The target was phosphoribosylglycinamide formyltransferase from Bacteroidota.

Target sequence: MINIAIFASGGGSNSEIIIKHLPKLLQEKNTVAKVALILTNNANAGVLKIALANNIPTAILNLKDKTDDEVNETYFTFLKQHNITFIVLAGYLKKIPTAVINAYPQKIINIHPALLPAYGGAGMYGMHVHDAVVAANETQSGITIHFVDEVYDHGKIIFQATCLLEEGETGTSLAKKVLALEHENYSNVISYIISNFL

Starting nanobody, numbered sequentially along the chain: QVQLVESGGGLVQPGGRLRLSCAASGFTFRGFPSQWYRQSPGTERELVAAITGSGDLTDYGDSVKGRFTISRDNAKTTVYLEMNSLKPEDTATYYCSAFSGSKTYWGRGTQVTVSS

The predicted pose of the binder on its target:
Amino acid sequence: MINIAIFASGGGSNSEIIIKHLPKLLQEKNTVAKVALILTNNANAGVLKIALANNIPTAILNLKDKTDDEVNETYFTFLKQHNITFIVLAGYLKKIPTAVINAYPQKIINIHPALLPAYGGAGMYGMHVHDAVVAANETQSGITIHFVDEVYDHGKIIFQATCLLEEGETGTSLAKKVLALEHENYSNVISYIISNFL
Amino acid sequence: QVQLVESGGGLVQPGGRLRLSCAASGFTFRGFPSQWYRQSPGTERELVAAITGSGDLTDYGDSVKGRFTISRDNAKTTVYLEMNSLKPEDTATYYCSAFSGSKTYWGRGTQVTVSS
């Protein structure tokens, strides 16, 4: 049994698609897996309504004013309680503690809305990425799905998909294109990783 | 549209070596994870090796680990399988595959025969 946790901080459009499609994809490949936990740092996150509607347990982390050890314990309490074996980041805005990364080697993946290694690292999130791509007059952008390590967006790259920038492309119009790539690909790539890389 | 063409198969003696190539067409191949599979008559297709789109991570079937190496050259849109210390049980048709996010593309295969 592969018990998947989705970490999210916001509305959860990627989380919703993963919840609805991933178990079906994995069952078609004779893999016994489920989304066993939605974990968030934000008690007001829209993903919590999605979890409720789909009968998925939730964890709301309170990380404020905690030591590194207390933060680690907070994560591990929920991860162990739900027997989590694989972690999917889907719009999660908090850094994953090194202790959690070390406990889940090659078991934590993220999606970044650019063609890494370009447009990664500190400060490169959300609209900042798309505005930077447009400002640089790039001809293409896309998504990168990668394993998570201790350094922002430096983990090993698993998959990339591209889209073209059109004349007159804005950060906003590019964001919509890239989000569509995320929705189209993330569940399929998660299924692929679980089936082909363990 | 992605097309995959394998080459480099042939007849080789036990202990020998071969290098398989998988030439791909299509710009998006550079971000696509790729694999080598093999199939002997009367068996199911077996995963031999896998490589991420960037080439940074590889994995191998237990029977070939330490003997086979998968690699890729994304500038040439080509994936390789270096096969060393070949054994008669490595005899199979070898297939290259690439995962586009929506489907898996397959080559037509190249025959490898390891025999005295």

All structures and effects described here came from a predictive model rather than from measurement, and may not reflect real binding.

## Step 1: G53A

In the G53A variant, predicted recognition of the target was far better. This CDR2 position kept its backbone hydrogen bond with target I158. Beside it, binder S54 gained a backbone bond with target I157, while binder T52 lost its bond to that residue. Alanine is less flexible than glycine and may have steadied the loop against the target strand. The variant became the working design.

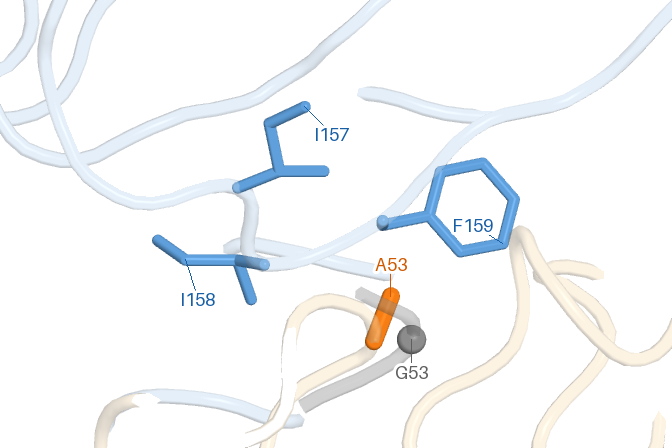
G53A beside target I157, I158 and F159, with the old side chain gray, the new one orange and target residues blue. Here and below, any dashes link polar atoms that lie close in one sampled model; only those that persist from model to model count as bonds in the text.

## Step 2: Q35Y

The Q35Y variant showed greatly reduced binding in the prediction and was discarded. The CDR1 glutamine had both rested against target Y192 and hydrogen-bonded to it. A bulky, rigid tyrosine may have been unable to do the same, but the model could not place the variant reliably.

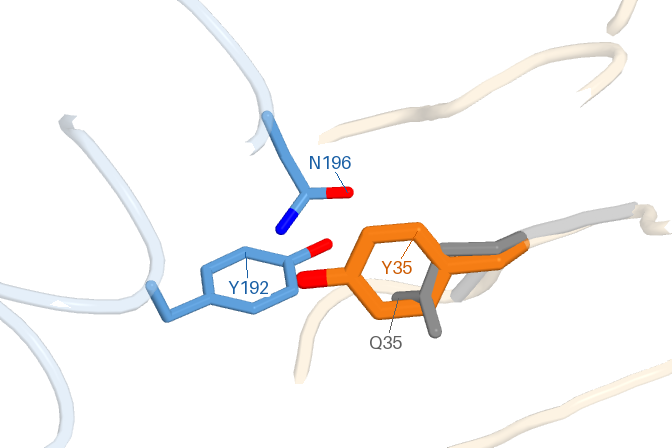
Q35Y laid onto the earlier design's pose, with target Y192 and N196.

## Step 3: P33S

For P33S, the computed result was much poorer binding. The CDR1 proline had lain against the aromatic rings of target F159 and Y192. Serine's contacts were uncertain, but a small polar residue would presumably supply neither proline's nonpolar surface nor its rigidity. Proline stayed.

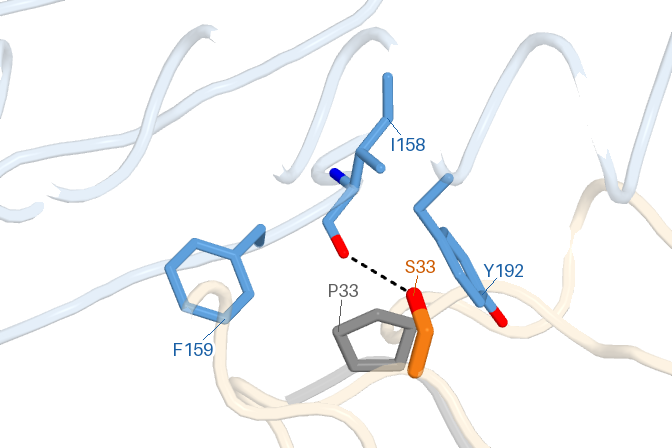
P33S with target I158, F159 and Y192.

## Step 4: G31M

G31M was predicted to be an improvement. This CDR1 position kept its backbone hydrogen bond with target Q160, and the new side chain lay across target Q160 and T162. Hydrogen bonds also appeared from binder Y37 to target N196, as in the starting design, and between the backbones of binder A53 and target I157. Methionine probably helped by covering surface that glycine could not reach, and it joined the working design.

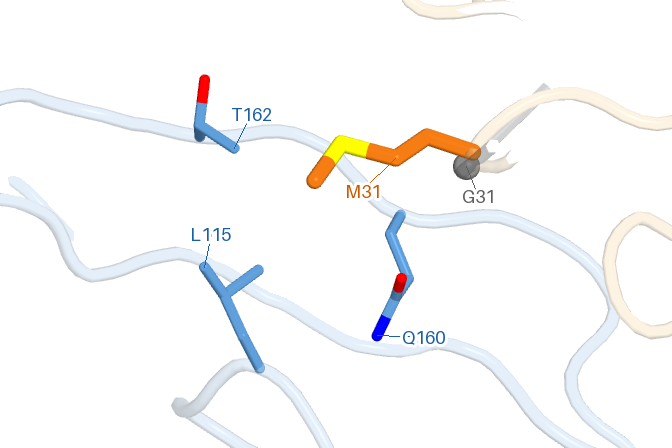
G31M with target L115, Q160 and T162.

## Step 5: G101F

Relative to the working design, G101F was expected to bind far worse. The CDR3 glycine's backbone hydrogen bond to target N188 disappeared, and phenylalanine only grazed target F159. Binder F99 gained contact with target F159 and binder S102 bonded to target E184 and N188, but binder A53 lost its bond with target I158. The large ring seemed to force a costly rearrangement, and it was not kept.

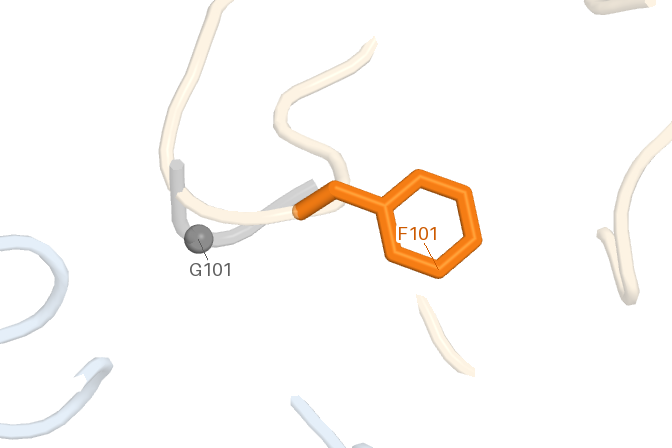
G101F, with the old binder laid onto the new pose.

## Step 6: S34D

The modelled effect of S34D was to weaken binding greatly. Both residues at this CDR1 position made only marginal contact with target Y192. Elsewhere, binder F29 gained contact with target Q160 and T162, while binder M31 left T162 and binder Y37 lost its bond to target N196. The added charge may have acted indirectly, by disturbing the loop. Serine stayed.

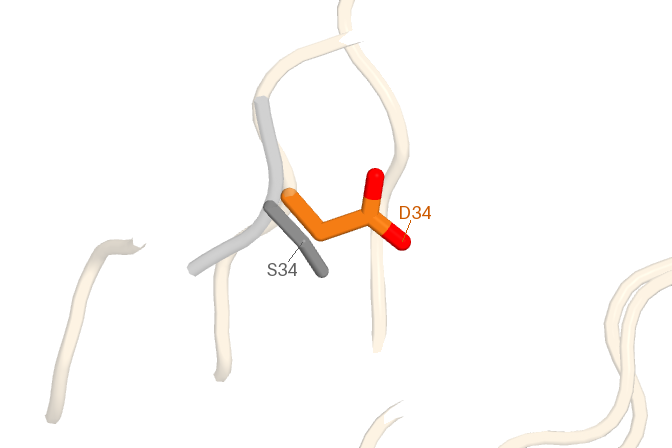
The S34D mutation in the binder.

## Step 7: I51N

In the I51N variant, predicted recognition of the target was poorer. Both side chains at this CDR2 position merely brushed target Y192 and F197, so the contacts did not explain the result. Isoleucine, which may support the nanobody's own core, was retained.

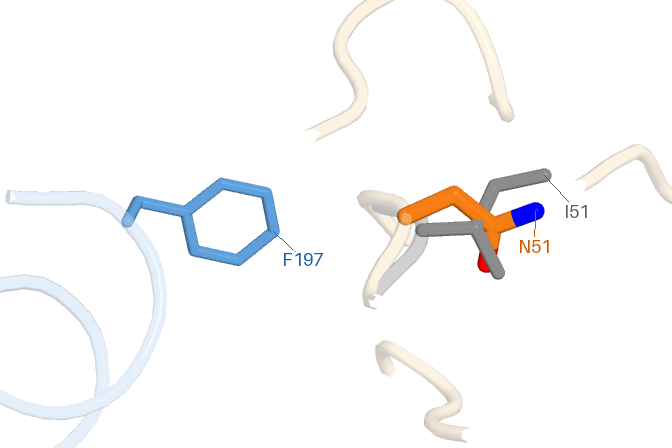
I51N with target F197.

## Step 8: P33I

The P33I variant showed sharply reduced binding in the model and was set aside. Isoleucine kept contact with target Y192 but exchanged target F159 for I158 and F197. Binder F32 also lost target F159, binder L47 lost target N196, and binder A53 lost its bond with target I157. Since neither serine nor isoleucine could replace proline, its particular shape or backbone constraint probably mattered beyond hydrophobicity.

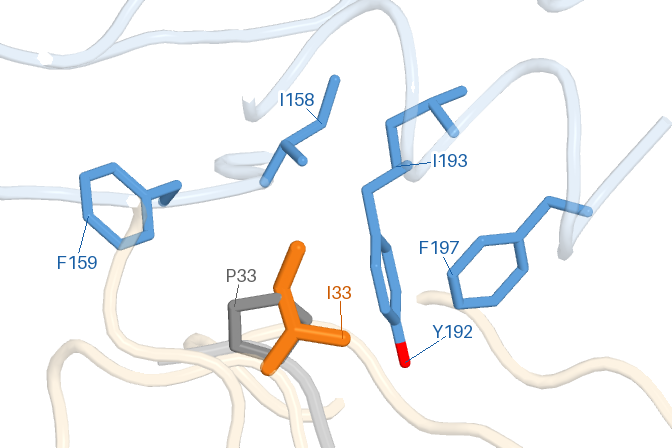
P33I with target I158, F159, Y192 and F197.

## Step 9: L57W

The computed verdict on L57W was poorer binding. Like the CDR2 leucine, tryptophan touched target Q106 and F147, but it traded target K156 for F197. The larger ring apparently fitted less well despite reaching another aromatic residue, and leucine remained.

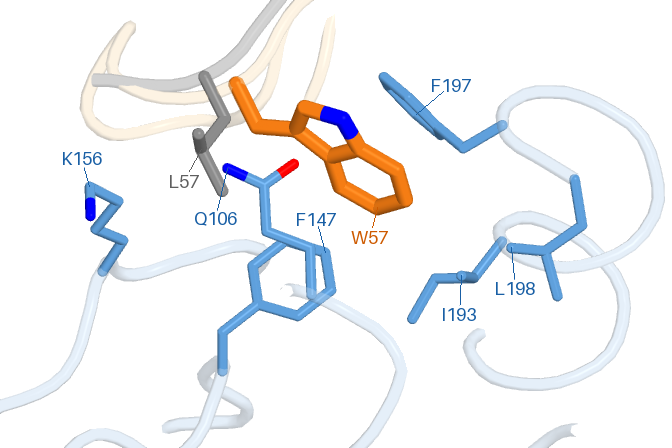
L57W with target Q106, F147, K156 and F197.

## Step 10: G101D

G101D was predicted to be a large setback and was dropped. Glycine had bonded through its backbone to target N188, whereas the variant had no dependable placement. As with phenylalanine, adding a side chain may have disrupted a turn suited to glycine.

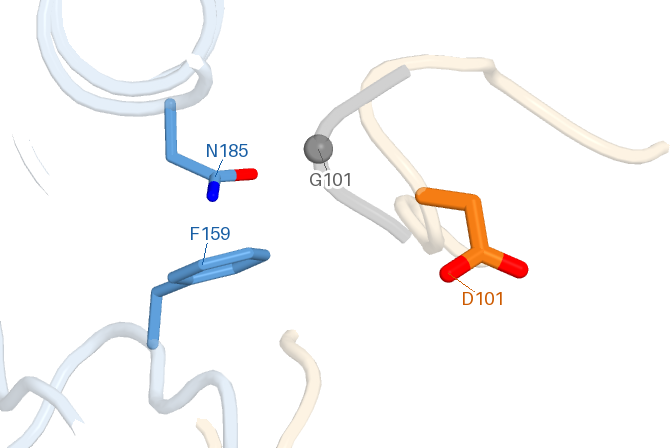
G101D with target F159 and N185.

## Step 11: S54Y

Compared with the working design, S54Y was expected to bind much worse. The CDR2 serine had made both backbone and side-chain hydrogen bonds to the backbone of target I157. Tyrosine kept the former and lost the latter, bonding instead to target Q160 and the backbone of target L116. These new bonds apparently could not replace serine's close fit against the strand, and serine was kept.

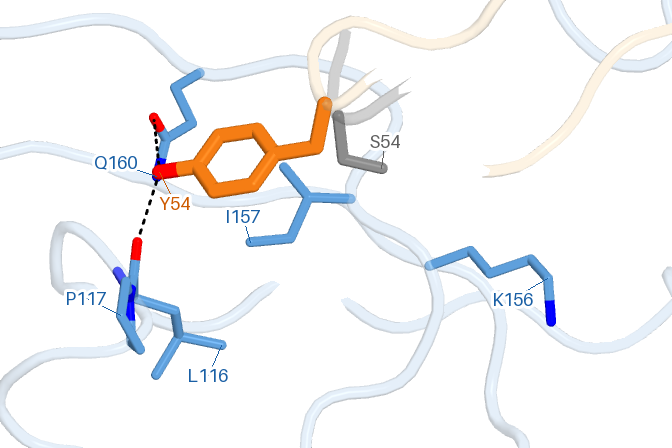
S54Y with target L116, I157 and Q160.

## Step 12: P33S

P33S, now made alongside binder M31, again greatly weakened predicted binding. Proline had still been touching target F159 and Y192, and the serine variant again could not be positioned with confidence. The extra contacts at position 31 seemingly did not compensate, so proline stayed.

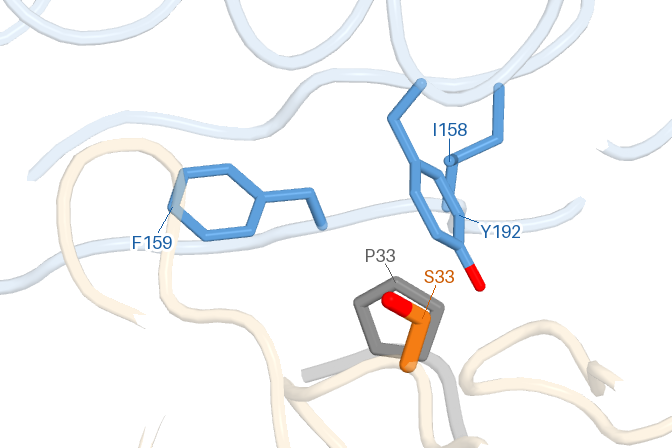
P33S near target I158, F159 and Y192.

## Step 13: A53G

In the A53G variant, modelled recognition of the target was far poorer. Glycine kept the backbone bond with target I158 but lost alanine's bond and contact with target I157. Binder R30 gained contacts with target L115 and Q160, while binder M31, F32 and Y37 lost theirs with target T162, F159 and N196, respectively. This reversal of step 1 supported the idea that alanine helped organize the wider interface, and alanine was retained.

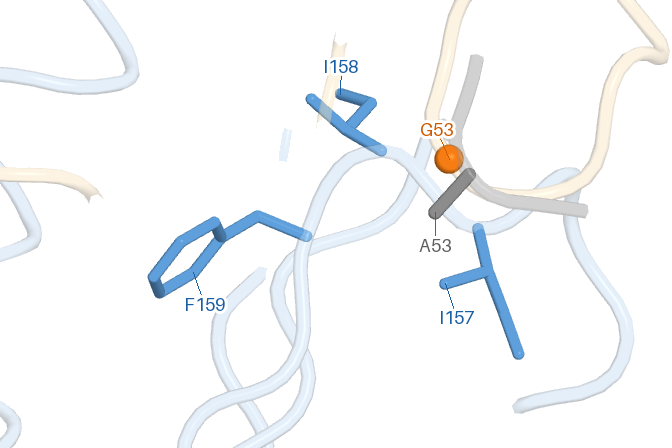
A53G with target I157, I158 and F159.

## Step 14: G101A

The G101A variant showed reduced binding in the prediction and was not adopted. Alanine preserved the backbone bond to target N188 and added contacts with target F159 and N185, so lost contacts were not the explanation. The penalty was milder than for phenylalanine or aspartate, consistent with a position that needed glycine's small size or backbone freedom.

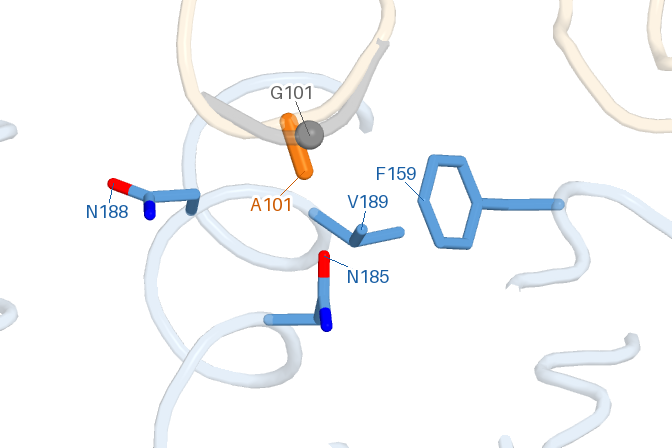
G101A with target F159, N185, N188 and V189.

## Step 15: T52L

For T52L, the computed result was essentially unaffected binding. Leucine kept this CDR2 position's contacts with target I158 and F197 and also reached target F147 and K156. However, the bonds from binder Y37 to target N196 and from binder A53 to target I157 were lost. Gains and losses may have cancelled, and threonine stayed.

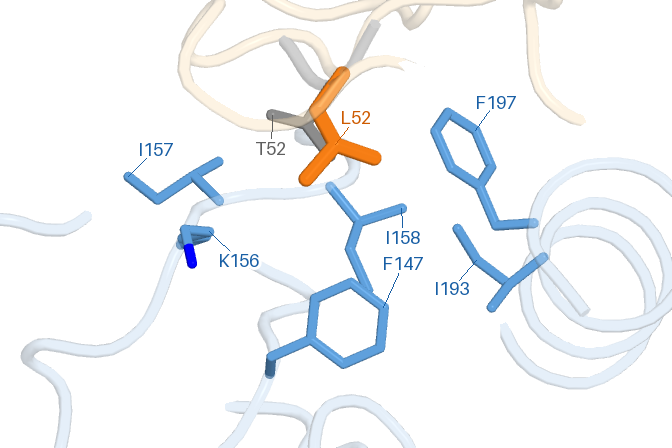
T52L with target F147, K156, I158 and F197.

## Step 16: S102A

S102A was predicted to make little difference. Serine and alanine at this CDR3 position both only skimmed target N188, suggesting that the hydroxyl contributed little. The working design was unchanged.

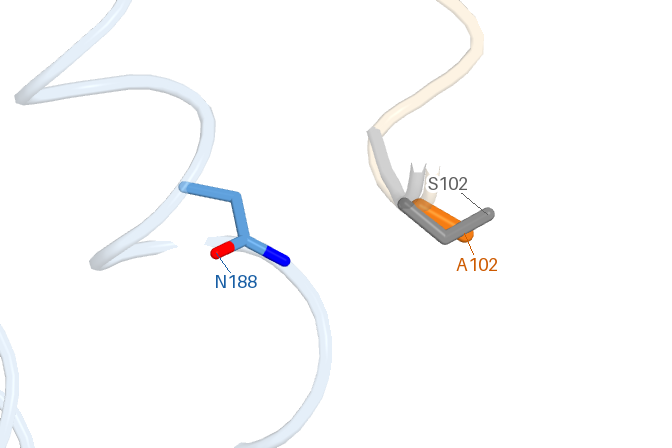
S102A with target N188.

## Step 17: D59H

Relative to the working design, D59H was expected to bind better. The CDR2 aspartate had touched target F197. Histidine kept that contact and reached target N196, as binder A50 now did too. A largely neutral ring plausibly suited the neighboring phenylalanine better than a charged carboxylate had. The mutation was carried forward.

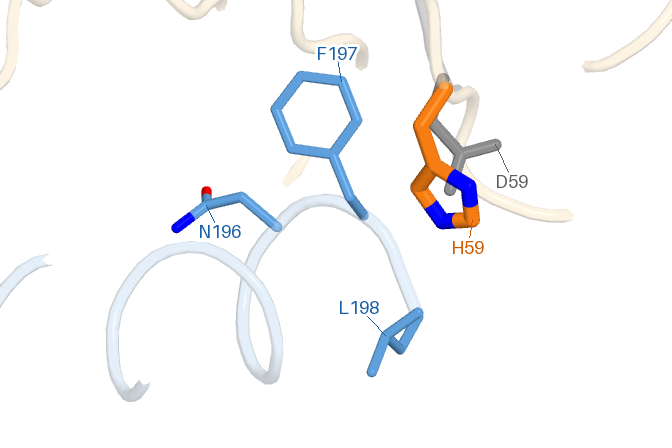
D59H with target N196, F197 and L198.

## Step 18: S102N

S102N left predicted binding about as it was and was not kept. Serine had made glancing contact with target N188, and asparagine added only an equally faint one with target E184. As with alanine, the position seemed too peripheral to matter much.

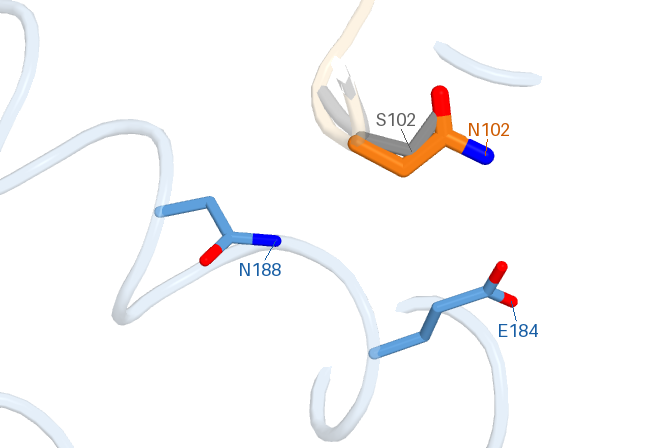
S102N with target E184 and N188.

## The resulting design

The best design carried G31M, G53A and D59H, and was predicted to bind far better than the starting nanobody.

Final sequence: QVQLVESGGGLVQPGGRLRLSCAASGFTFRMFPSQWYRQSPGTERELVAAITASGDLTHYGDSVKGRFTISRDNAKTTVYLEMNSLKPEDTATYYCSAFSGSKTYWGRGTQVTVSS

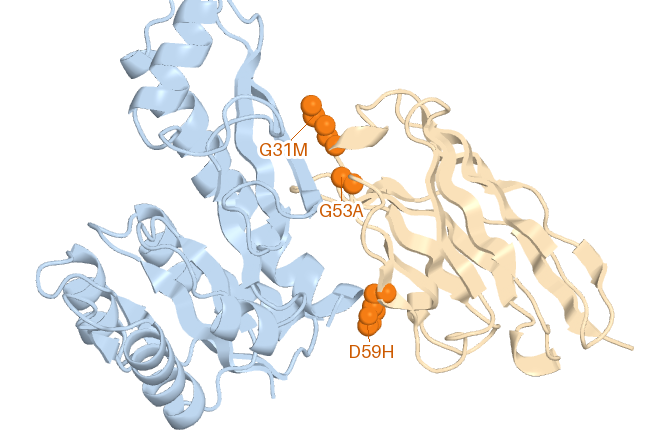
The final complex, with the target pale blue, the binder pale orange and the side chains changed by G31M, G53A and D59H as orange spheres.

The predictions favored a binder that paired its backbone with the target strand from I157 to Q160. On the binder, this called for alanine rather than glycine at 53, a compact hydrogen-bonding serine at 54, and methionine at 31 to reach across target Q160 and T162.

They also favored close fits around the target's aromatic residues. Binder P33 met target F159 and Y192, supported by the rings of binder F32 and F99 and by a hydrogen bond from binder Q35. Binder L57 suited the area near target F147, and binder H59 suited target N196 and F197. Near target N188, glycine was preferred at binder position 101, while binder positions 52 and 102 tolerated the mutations tried.

The predictions argued against replacing binder P33 or G101, placing large aromatic residues at 35, 54 or 57, and introducing aspartate at 34 or asparagine at 51. Extra contacts alone were not enough: they appeared most useful when the existing hydrogen bonds and loop shapes were preserved.